Scientist: What is the starting design, and how does it sit? We have a nanobody against an endonuclease domain-containing protein from a Deltaproteobacteria bacterium, with each chain numbered sequentially.

Target: MSKANRFTLRERARQLRRDQTVAEKTLWARLRSRQLNGFKFRRQFVIGHFITDFCCCKQRLVVVEIDGGQHASKTATDETRSAFLRSRGYKVLRFWDNEVFENIDGVLEQIAQALNDAARNQNPHPFPSPSGRGL

Starting nanobody: QVQLVESGGGLVQAEGSLRLSCLVSGDYIGLGILGWYRQAPGKQREFVARISGFGNTEYADSVRGRFTISKDNSKKTLYLQMGSLQPEDTAVYYCRLELFYDYWGQGTQVTVSS

Modelled complex:
Amino acid sequence: MSKANRFTLRERARQLRRDQTVAEKTLWARLRSRQLNGFKFRRQFVIGHFITDFCCCKQRLVVVEIDGGQHASKTATDETRSAFLRSRGYKVLRFWDNEVFENIDGVLEQIAQALNDAARNQNPHPFPSPSGRGL
Amino acid sequence: QVQLVESGGGLVQAEGSLRLSCLVSGDYIGLGILGWYRQAPGKQREFVARISGFGNTEYADSVRGRFTISKDNSKKTLYLQMGSLQPEDTAVYYCRLELFYDYWGQGTQVTVSS
């Protein structure tokens, strides 16, 4: 194994974390202080063994930012987190980092619509679980 | 409330092409994340492709360059254009909507013969 390969991977990981942090700060600046239709969001809210990016806890809505990685293992990890959150009764919305950077108003519109639909319908159906095994 | 109905599956020879469709009920086609997943006999369901409400796409490495996900909001339909099909692509293909909950279609069979 090459030191150059490990160094390059460490640099890529640092870049990905920086991009995630900026996207999280960008979205939080618009969610904090009940700015989105009076709904209260918490940042970095813990549910089970997972740290969620943002949670509107009264409406049981979790918002997760994902990087633009196109790797199957990252998709499987996202699947596991989302399945767990949904099994605990949370609705999960996911957005790519570039969507936050490039269309923050659209992202906020989707979040607001999800919250409005949840408030109008009160609650999700009691058993809205995914069907697959290994979830 | 939310219904997803897949179609377009069938038998196709290797190197052939097939287009899957998924009709999405209501006005949900422009919201959330729509995707295609597949399950081969004896294997776990795996990610194939997904598209956001804003049109950003993501593909599993095994299908990149061969499959194209797209949607037509006016027809409320999600598509998967599959090209250069191989026997390893044989599976039941499922449409998925990630919005309030995780919604799944019933699946459509794709069989690729050598």
């Amino acid at each position: 194994m090459s030191k150059a390969n490990r160094f390059t991977l460490r640099e890529r990981a640092r870049q990905l974390r920086r991009d995630q942090t900026v996207a999280e700060k960008t979205l939080w600046a618009r969610l904090r202080s009940r700015q989105l239709n009076g709904f209260k969001f918490r940042r970095q809210f813990v549910i089970g063994h997972f740290i969620t990016d943002f949670c509107c806890c009264k409406q049981r809505l979790v918002v997760v930012e994902i990087d633009g990685g196109q790797h199957a293992s990252k998709t499987a990890t996202d699947e596991t987190r989302s399945a767990f959150l949904r099994s605990r009764g949370y609705k999960v919305l996911r957005f790519w980092d570039n969507e936050v950077f490039e269309n923050i108003d659209g992202v906020l519109e989707q979040i607001a619509q999800a919250l409005n639909d949840a408030a109008r319908n009160q609650n999700p159906h009691p058993f809205p679980s995914p069907s697959g095994r290994g979830l | 409330q939310v219904q997803l109905v897949e179609s377009g599956g069938g038998l196709v020879q290797a190197e052939g092409s097939l287009r899957l469709s998924c009709l999405v009920s209501g006005d949900y086609i422009g919201l959330g994340i729509l995707g295609w997943y597949r399950q081969a006999p004896g294997k776990q369901r795996e990610f194939v492709a997904r598209i956001s409400g804003f049109g950003n796409t993501e593909y599993a490495d095994s299908v990149r360059g061969r499959f194209t996900i797209s949607k037509d909001n006016s027809k409320k339909t999600l598509y998967l254009q599959m090209g250069s099909l191989q026997p390893e692509d044989t599976a039941v293909y499922y449409c998925r909507l990630e919005l309030f909950y995780d919604y799944w279609g019933q699946g459509t069979q794709v069989t690729v013969s050598s």

Colleague: All structures and binding effects here are computed, not measured. In CDR2, Arg50, Ser52 and Glu58 gather around target Trp96, while Phe54 lies against target Phe95, Gly106 and Val107. In CDR3, Phe100 rests on target Lys91, Ala114 and Asp117, and Arg96 pairs with target Glu79.

Scientist: What does p.Ile33Val/p.Ser52Asp/p.Tyr101Phe do?

Colleague: Predicted binding is weaker, with no reliable pose. Ser52 hydrogen-bonds to target Glu99 in the parent, so aspartate there may be repelled. Trimming CDR1's Ile33 or removing CDR3's Tyr101 hydroxyl could also matter.

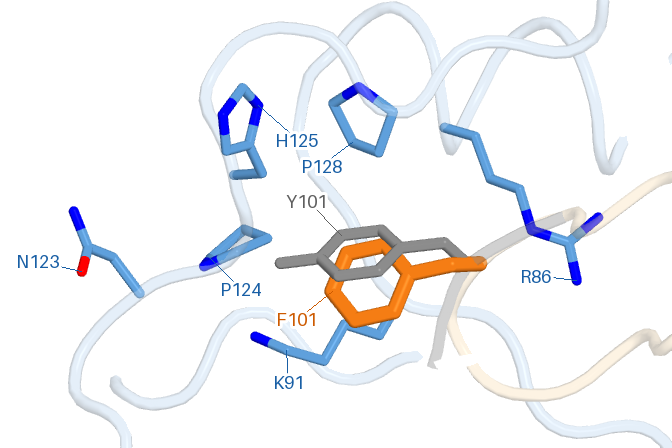
The p.Tyr101Phe site on the parent's pose near target Arg86 and Pro124, with the old side chain gray, the new orange and target residues blue. In every panel, a dashed line is a polar contact in that particular model; the description keeps to bonds found in a majority of the models.

Scientist: And p.Phe54Met/p.Phe100Ser/p.Asp102Trp?

Colleague: A predicted loss, without a dependable pose. Two packed aromatic rings go, along with Asp102's salt bridge to target Arg86, and their effects can't be separated.

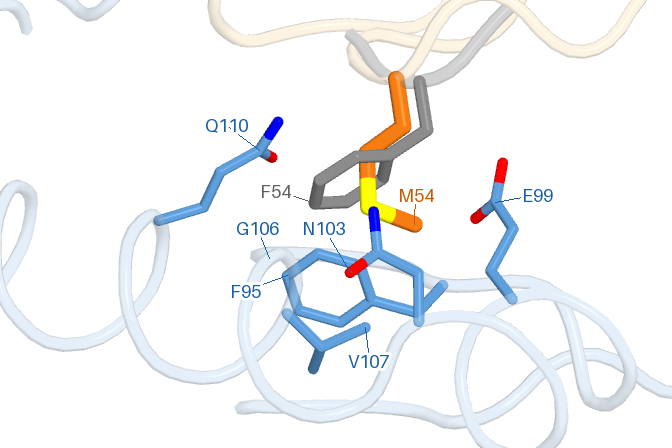
Mutation p.Phe54Met amid target Phe95, Glu99, Val107 and Gln110.

Scientist: How about p.Tyr28Arg/p.Tyr103Asp?

Colleague: This brings a predicted gain and becomes the parent. Neither tyrosine had a lasting contact. Arg28 in CDR1 now hydrogen-bonds to target Gln113 and pairs with target Asp117, though target Arg120 is close. Asp103 in CDR3 makes no stable contact, but the pose moves, so the arginine may not explain everything.

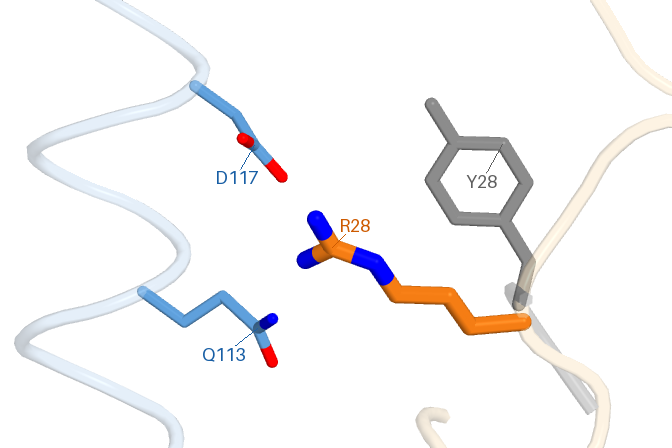
Mutation p.Tyr28Arg beside target Gln113 and Asp117.

Scientist: What happens with p.Gly32Asn/p.Ile33Trp/p.Glu98Tyr?

Colleague: Predicted binding is much weaker, and no trustworthy pose emerges. In the parent, Ile33 rests on target Trp96, while Gly32 and CDR3's Glu98 only graze the target. Three larger side chains may crowd the interface.

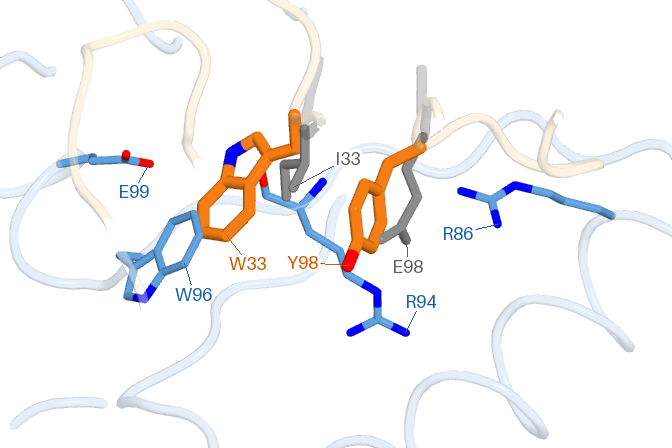
Mutations p.Ile33Trp/p.Glu98Tyr on the parent's pose, near target Arg86, Arg94 and Trp96.

Scientist: What about p.Glu58Gly?

Colleague: A large predicted gain, which carries forward. Glu58 touched target Gln70 and Trp96 and hydrogen-bonded to the former's backbone; glycine hardly reaches either. The nanobody resettles, giving up its bonds to target Glu79, while Phe100 gains packing on target Leu93 and a backbone-to-backbone hydrogen bond with target Val92. The glutamate may have held it in a less favorable position.

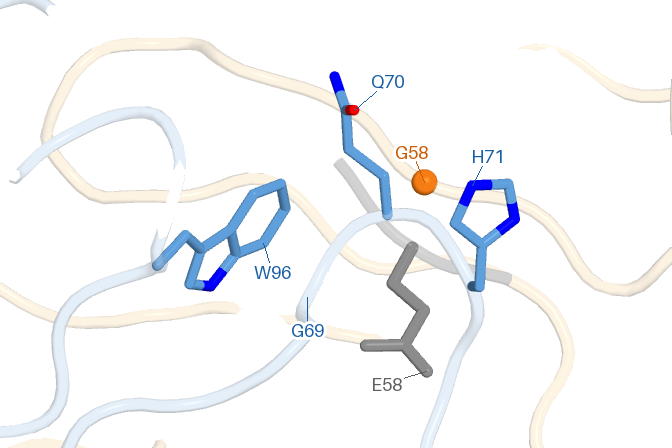
Mutation p.Glu58Gly near target Gln70 and Trp96.

Scientist: How does p.Phe100Tyr/p.Asp103Tyr fare?

Colleague: Predicted binding is weaker. Tyr100 hydrogen-bonds to target Asp117 and Arg86, but the backbone pairing with target Val92 disappears. So does the salt bridge Asp103 had by now formed with target Arg86, although Asp102 picks one up. Either mutation could be responsible.

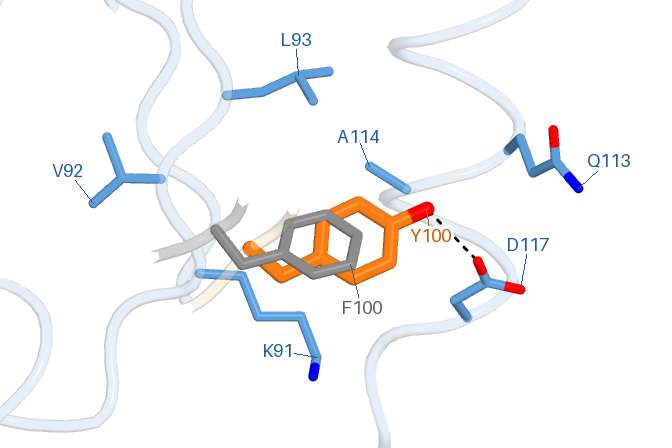
Mutation p.Phe100Tyr beside target Lys91, Val92 and Asp117.

Scientist: And the candidate p.Ile33Leu/p.Gly58Glu/p.Phe100Tyr?

Colleague: It gives a large predicted loss. Leu33 lacks isoleucine's packing on target Arg94 and Trp96. Glu58 touches that tryptophan, the bonds to target Glu79 return, and Tyr100 reaches target Asp117 but misses Val92 and Leu93. This resembles the earlier pose, suggesting the glutamate contributes.

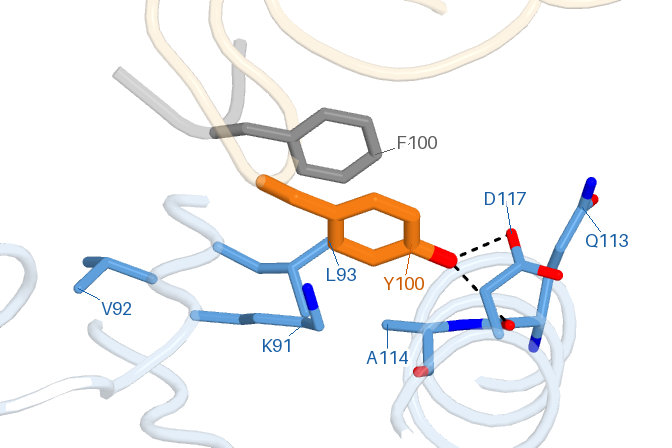
Mutation p.Phe100Tyr with target Lys91, Ala114 and Asp117.

Scientist: What comes of p.Gly58Gln/p.Arg96Phe/p.Phe100Tyr?

Colleague: Predicted binding is stronger, making this the parent. Gln58 packs against target Trp96 without glutamate's charge. The nanobody's Arg96 had lost its partner, whereas Phe96 lies against target Lys74. Tyr100 hydrogen-bonds to target Asp117 and this time keeps the backbone pairing with target Val92. As the pose adjusts, framework Tyr37 engages target Ala72 and Lys74. The credit belongs to the combination.

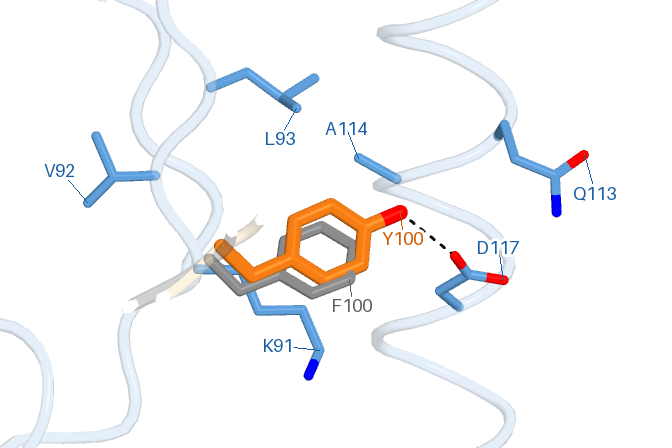
Mutation p.Phe100Tyr alongside target Val92, Leu93 and Asp117.

Scientist: What does p.Leu99Phe do?

Colleague: The predicted loss is large. Leu99 in CDR3 only brushes target Val92 and Leu93. Phenylalanine packs on target Leu93 and Ala114, but the nanobody shifts and Tyr37 leaves target Ala72 and Lys74. The ring may act as a wedge, gaining local contact at a cost elsewhere.

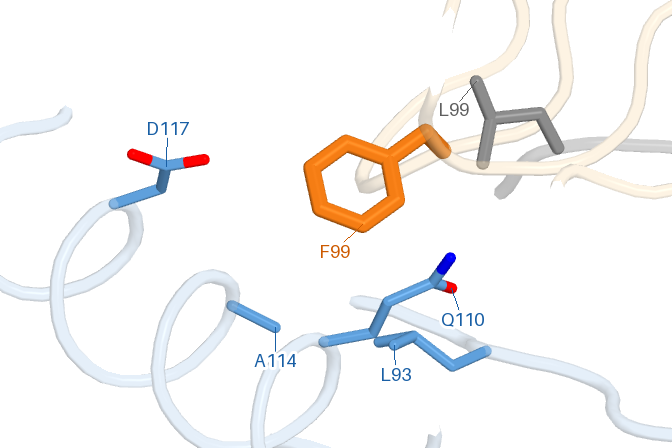
Mutation p.Leu99Phe near target Leu93 and Ala114.

Scientist: And p.Tyr101Gln?

Colleague: Predicted binding is far weaker. Tyr101 lies against target Arg86 and hydrogen-bonds to target Lys91; glutamine scarcely meets the arginine and loses the bond. Glu98 and Asp102 pair with that arginine, but Ile33 slips off target Trp96 and Tyr37 off target Ala72. The tyrosine seems to steady the whole pose.

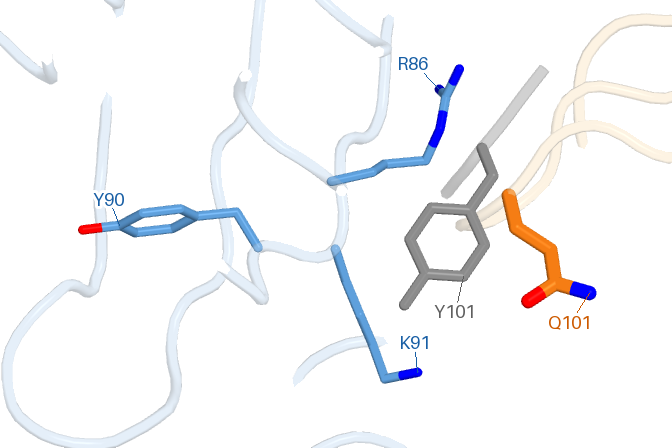
Mutation p.Tyr101Gln beside target Arg86, Tyr90 and Lys91.

Scientist: How about p.Phe54Gly/p.Tyr100Phe?

Colleague: A large predicted loss, with no credible pose. Glycine removes the ring covering target Phe95, Gly106 and Val107, and Phe100 lacks the hydroxyl that reached target Asp117. Earlier parents docked with Phe100, so the missing Phe54 is the likelier cause.

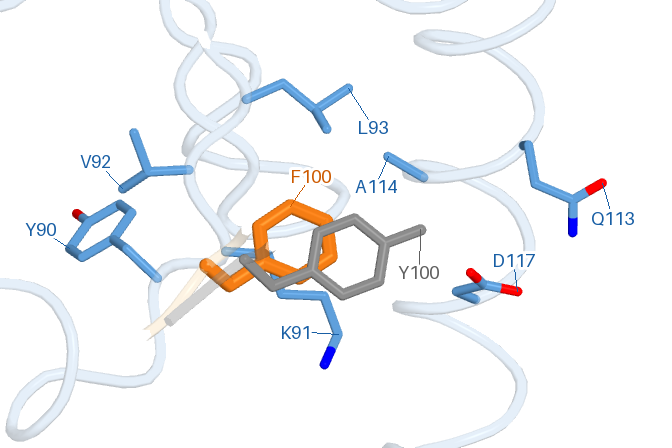
Mutation p.Tyr100Phe on the parent's pose, near target Lys91, Leu93 and Asp117.

Scientist: What happens with p.Arg50Leu/p.Asn56Leu?

Colleague: Predicted binding becomes much weaker. Both CDR2 leucines still touch target Trp96, but Arg50's salt bridge to target Asp67 and Asn56's hydrogen bond to target Glu99 are gone. Tyr37 and Phe96 also leave target Lys74. Hydrophobic contact apparently cannot replace polar partners for these acids.

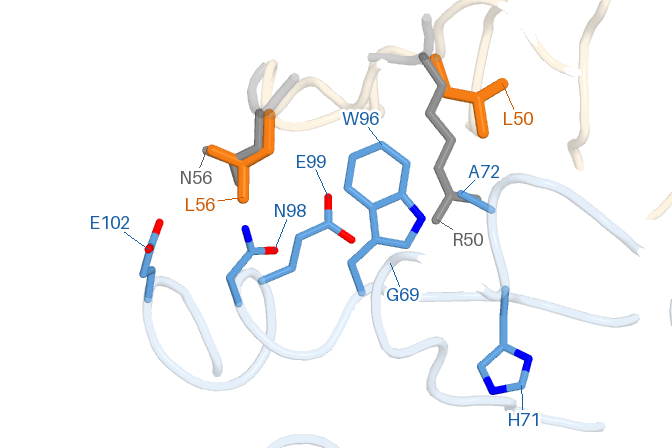
Mutations p.Arg50Leu/p.Asn56Leu around target Ala72, Trp96 and Glu99.

Scientist: And p.Ile33Trp/p.Ser52Val/p.Phe96Trp?

Colleague: This brings a large predicted loss, and the pose is uncertain. Valine cannot make serine's hydrogen bond to target Glu99. The tryptophans may also be too bulky where Ile33 met target Arg94 and Trp96, and Phe96 met target Lys74.

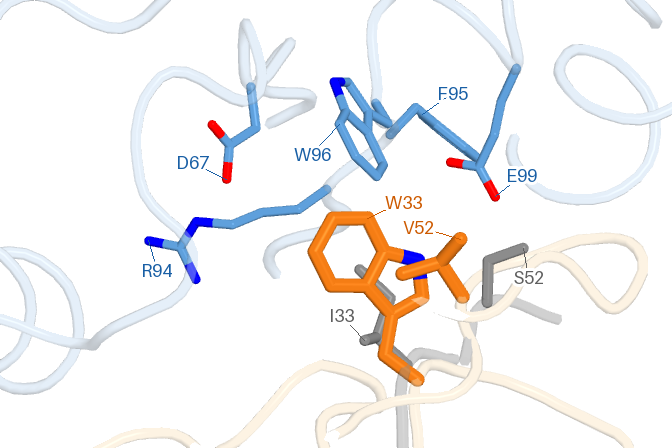
Mutations p.Ile33Trp/p.Ser52Val near target Arg94, Trp96 and Glu99.

Scientist: What about p.Ser52Asp/p.Tyr101Ile?

Colleague: Predicted binding is far weaker, with no convincing pose. Aspartate would put a negative charge by target Glu99, and isoleucine offers neither the ring that lay on target Arg86 nor the hydroxyl for target Lys91. Either might suffice.

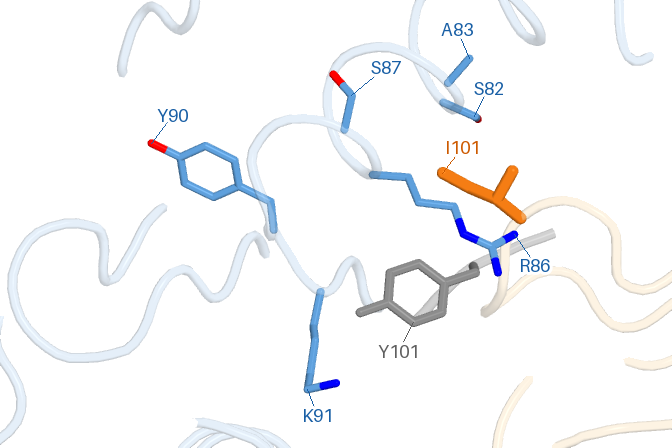
Mutation p.Tyr101Ile on the parent's pose, by target Arg86 and Lys91.

Scientist: How does p.Phe96Trp/p.Tyr101Thr fare?

Colleague: The result is a large predicted loss. The nanobody's Trp96 fails to keep phenylalanine's contact with target Lys74, and Thr101 just grazes target Lys91, probably too short to stand in for tyrosine. The pose drifts, taking Tyr37 and Arg50 off target Ala72.

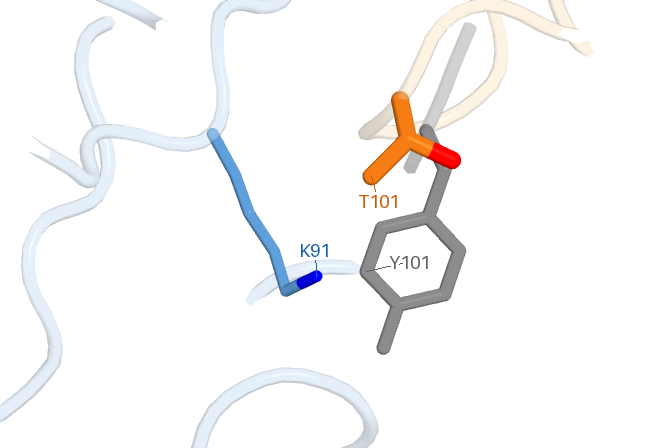
Mutation p.Tyr101Thr near target Lys91, with the parent laid onto the candidate's pose.

Scientist: And p.Asn56Met/p.Glu98Gln?

Colleague: Predicted binding is much weaker. Met56 extends its packing to target Asn98 and Glu102 but loses the hydrogen bond to target Glu99. Gln98 still touches target Arg94, yet forfeits glutamate's salt bridges to it and to target Lys74. Those bonds may outweigh both the extra packing and any relief from repulsion by target Asp67.

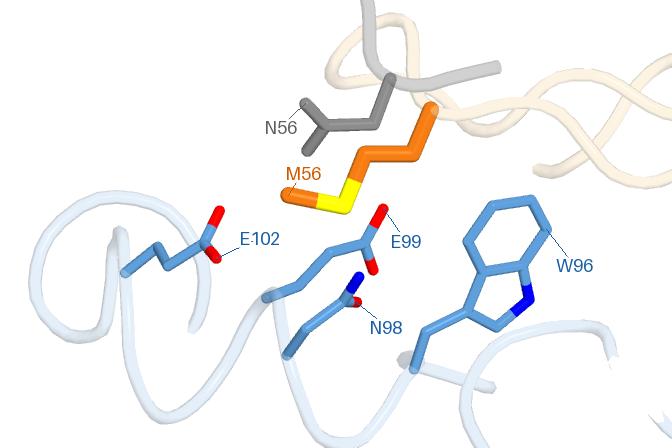
Mutation p.Asn56Met beside target Trp96, Asn98, Glu99 and Glu102.

Scientist: Which design is best overall?

Colleague: The one carrying p.Tyr28Arg/p.Glu58Gln/p.Arg96Phe/p.Phe100Tyr/p.Tyr103Asp. Its predicted binding is far stronger than the start's, and its modelled interface is confident, although Arg28 and Asp103 make no steady contact in this pose.

Final nanobody: QVQLVESGGGLVQAEGSLRLSCLVSGDRIGLGILGWYRQAPGKQREFVARISGFGNTQYADSVRGRFTISKDNSKKTLYLQMGSLQPEDTAVYYCFLELYYDDWGQGTQVTVSS

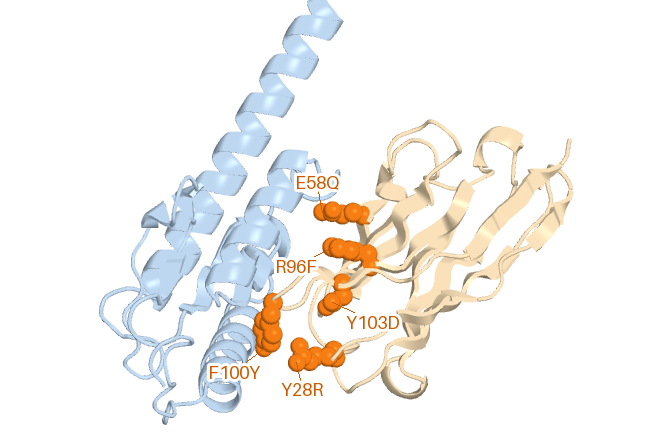
The final complex, with the target pale blue, the nanobody pale orange and side chains that differ from the start as orange spheres.

Scientist: So what does this target want from a binder?

Colleague: The predictions favor close packing around target Trp96, with polar partners for the charges nearby. That means Ile33 against the tryptophan, Arg50 for target Asp67, Ser52 and Asn56 for target Glu99, and an uncharged residue at nanobody position 58. Phe54 supplies a ring for the patch around target Phe95 and Val107.

In CDR3, they favor Tyr100 with its backbone paired to target Val92, Tyr101 across target Arg86 and Lys91, and acidic Glu98 for target Lys74 and Arg94. Phe96 and framework Tyr37 pack on that same Lys74.

They disfavor glutamate at nanobody position 58, phenylalanine at 99 and giving up the tyrosine at 101. Less certainly, since these mutations come in combinations, they argue against tryptophan at 33 or 96, aspartate at 52, removing the ring at 54, and trading CDR2's polar bonds for hydrophobic contact.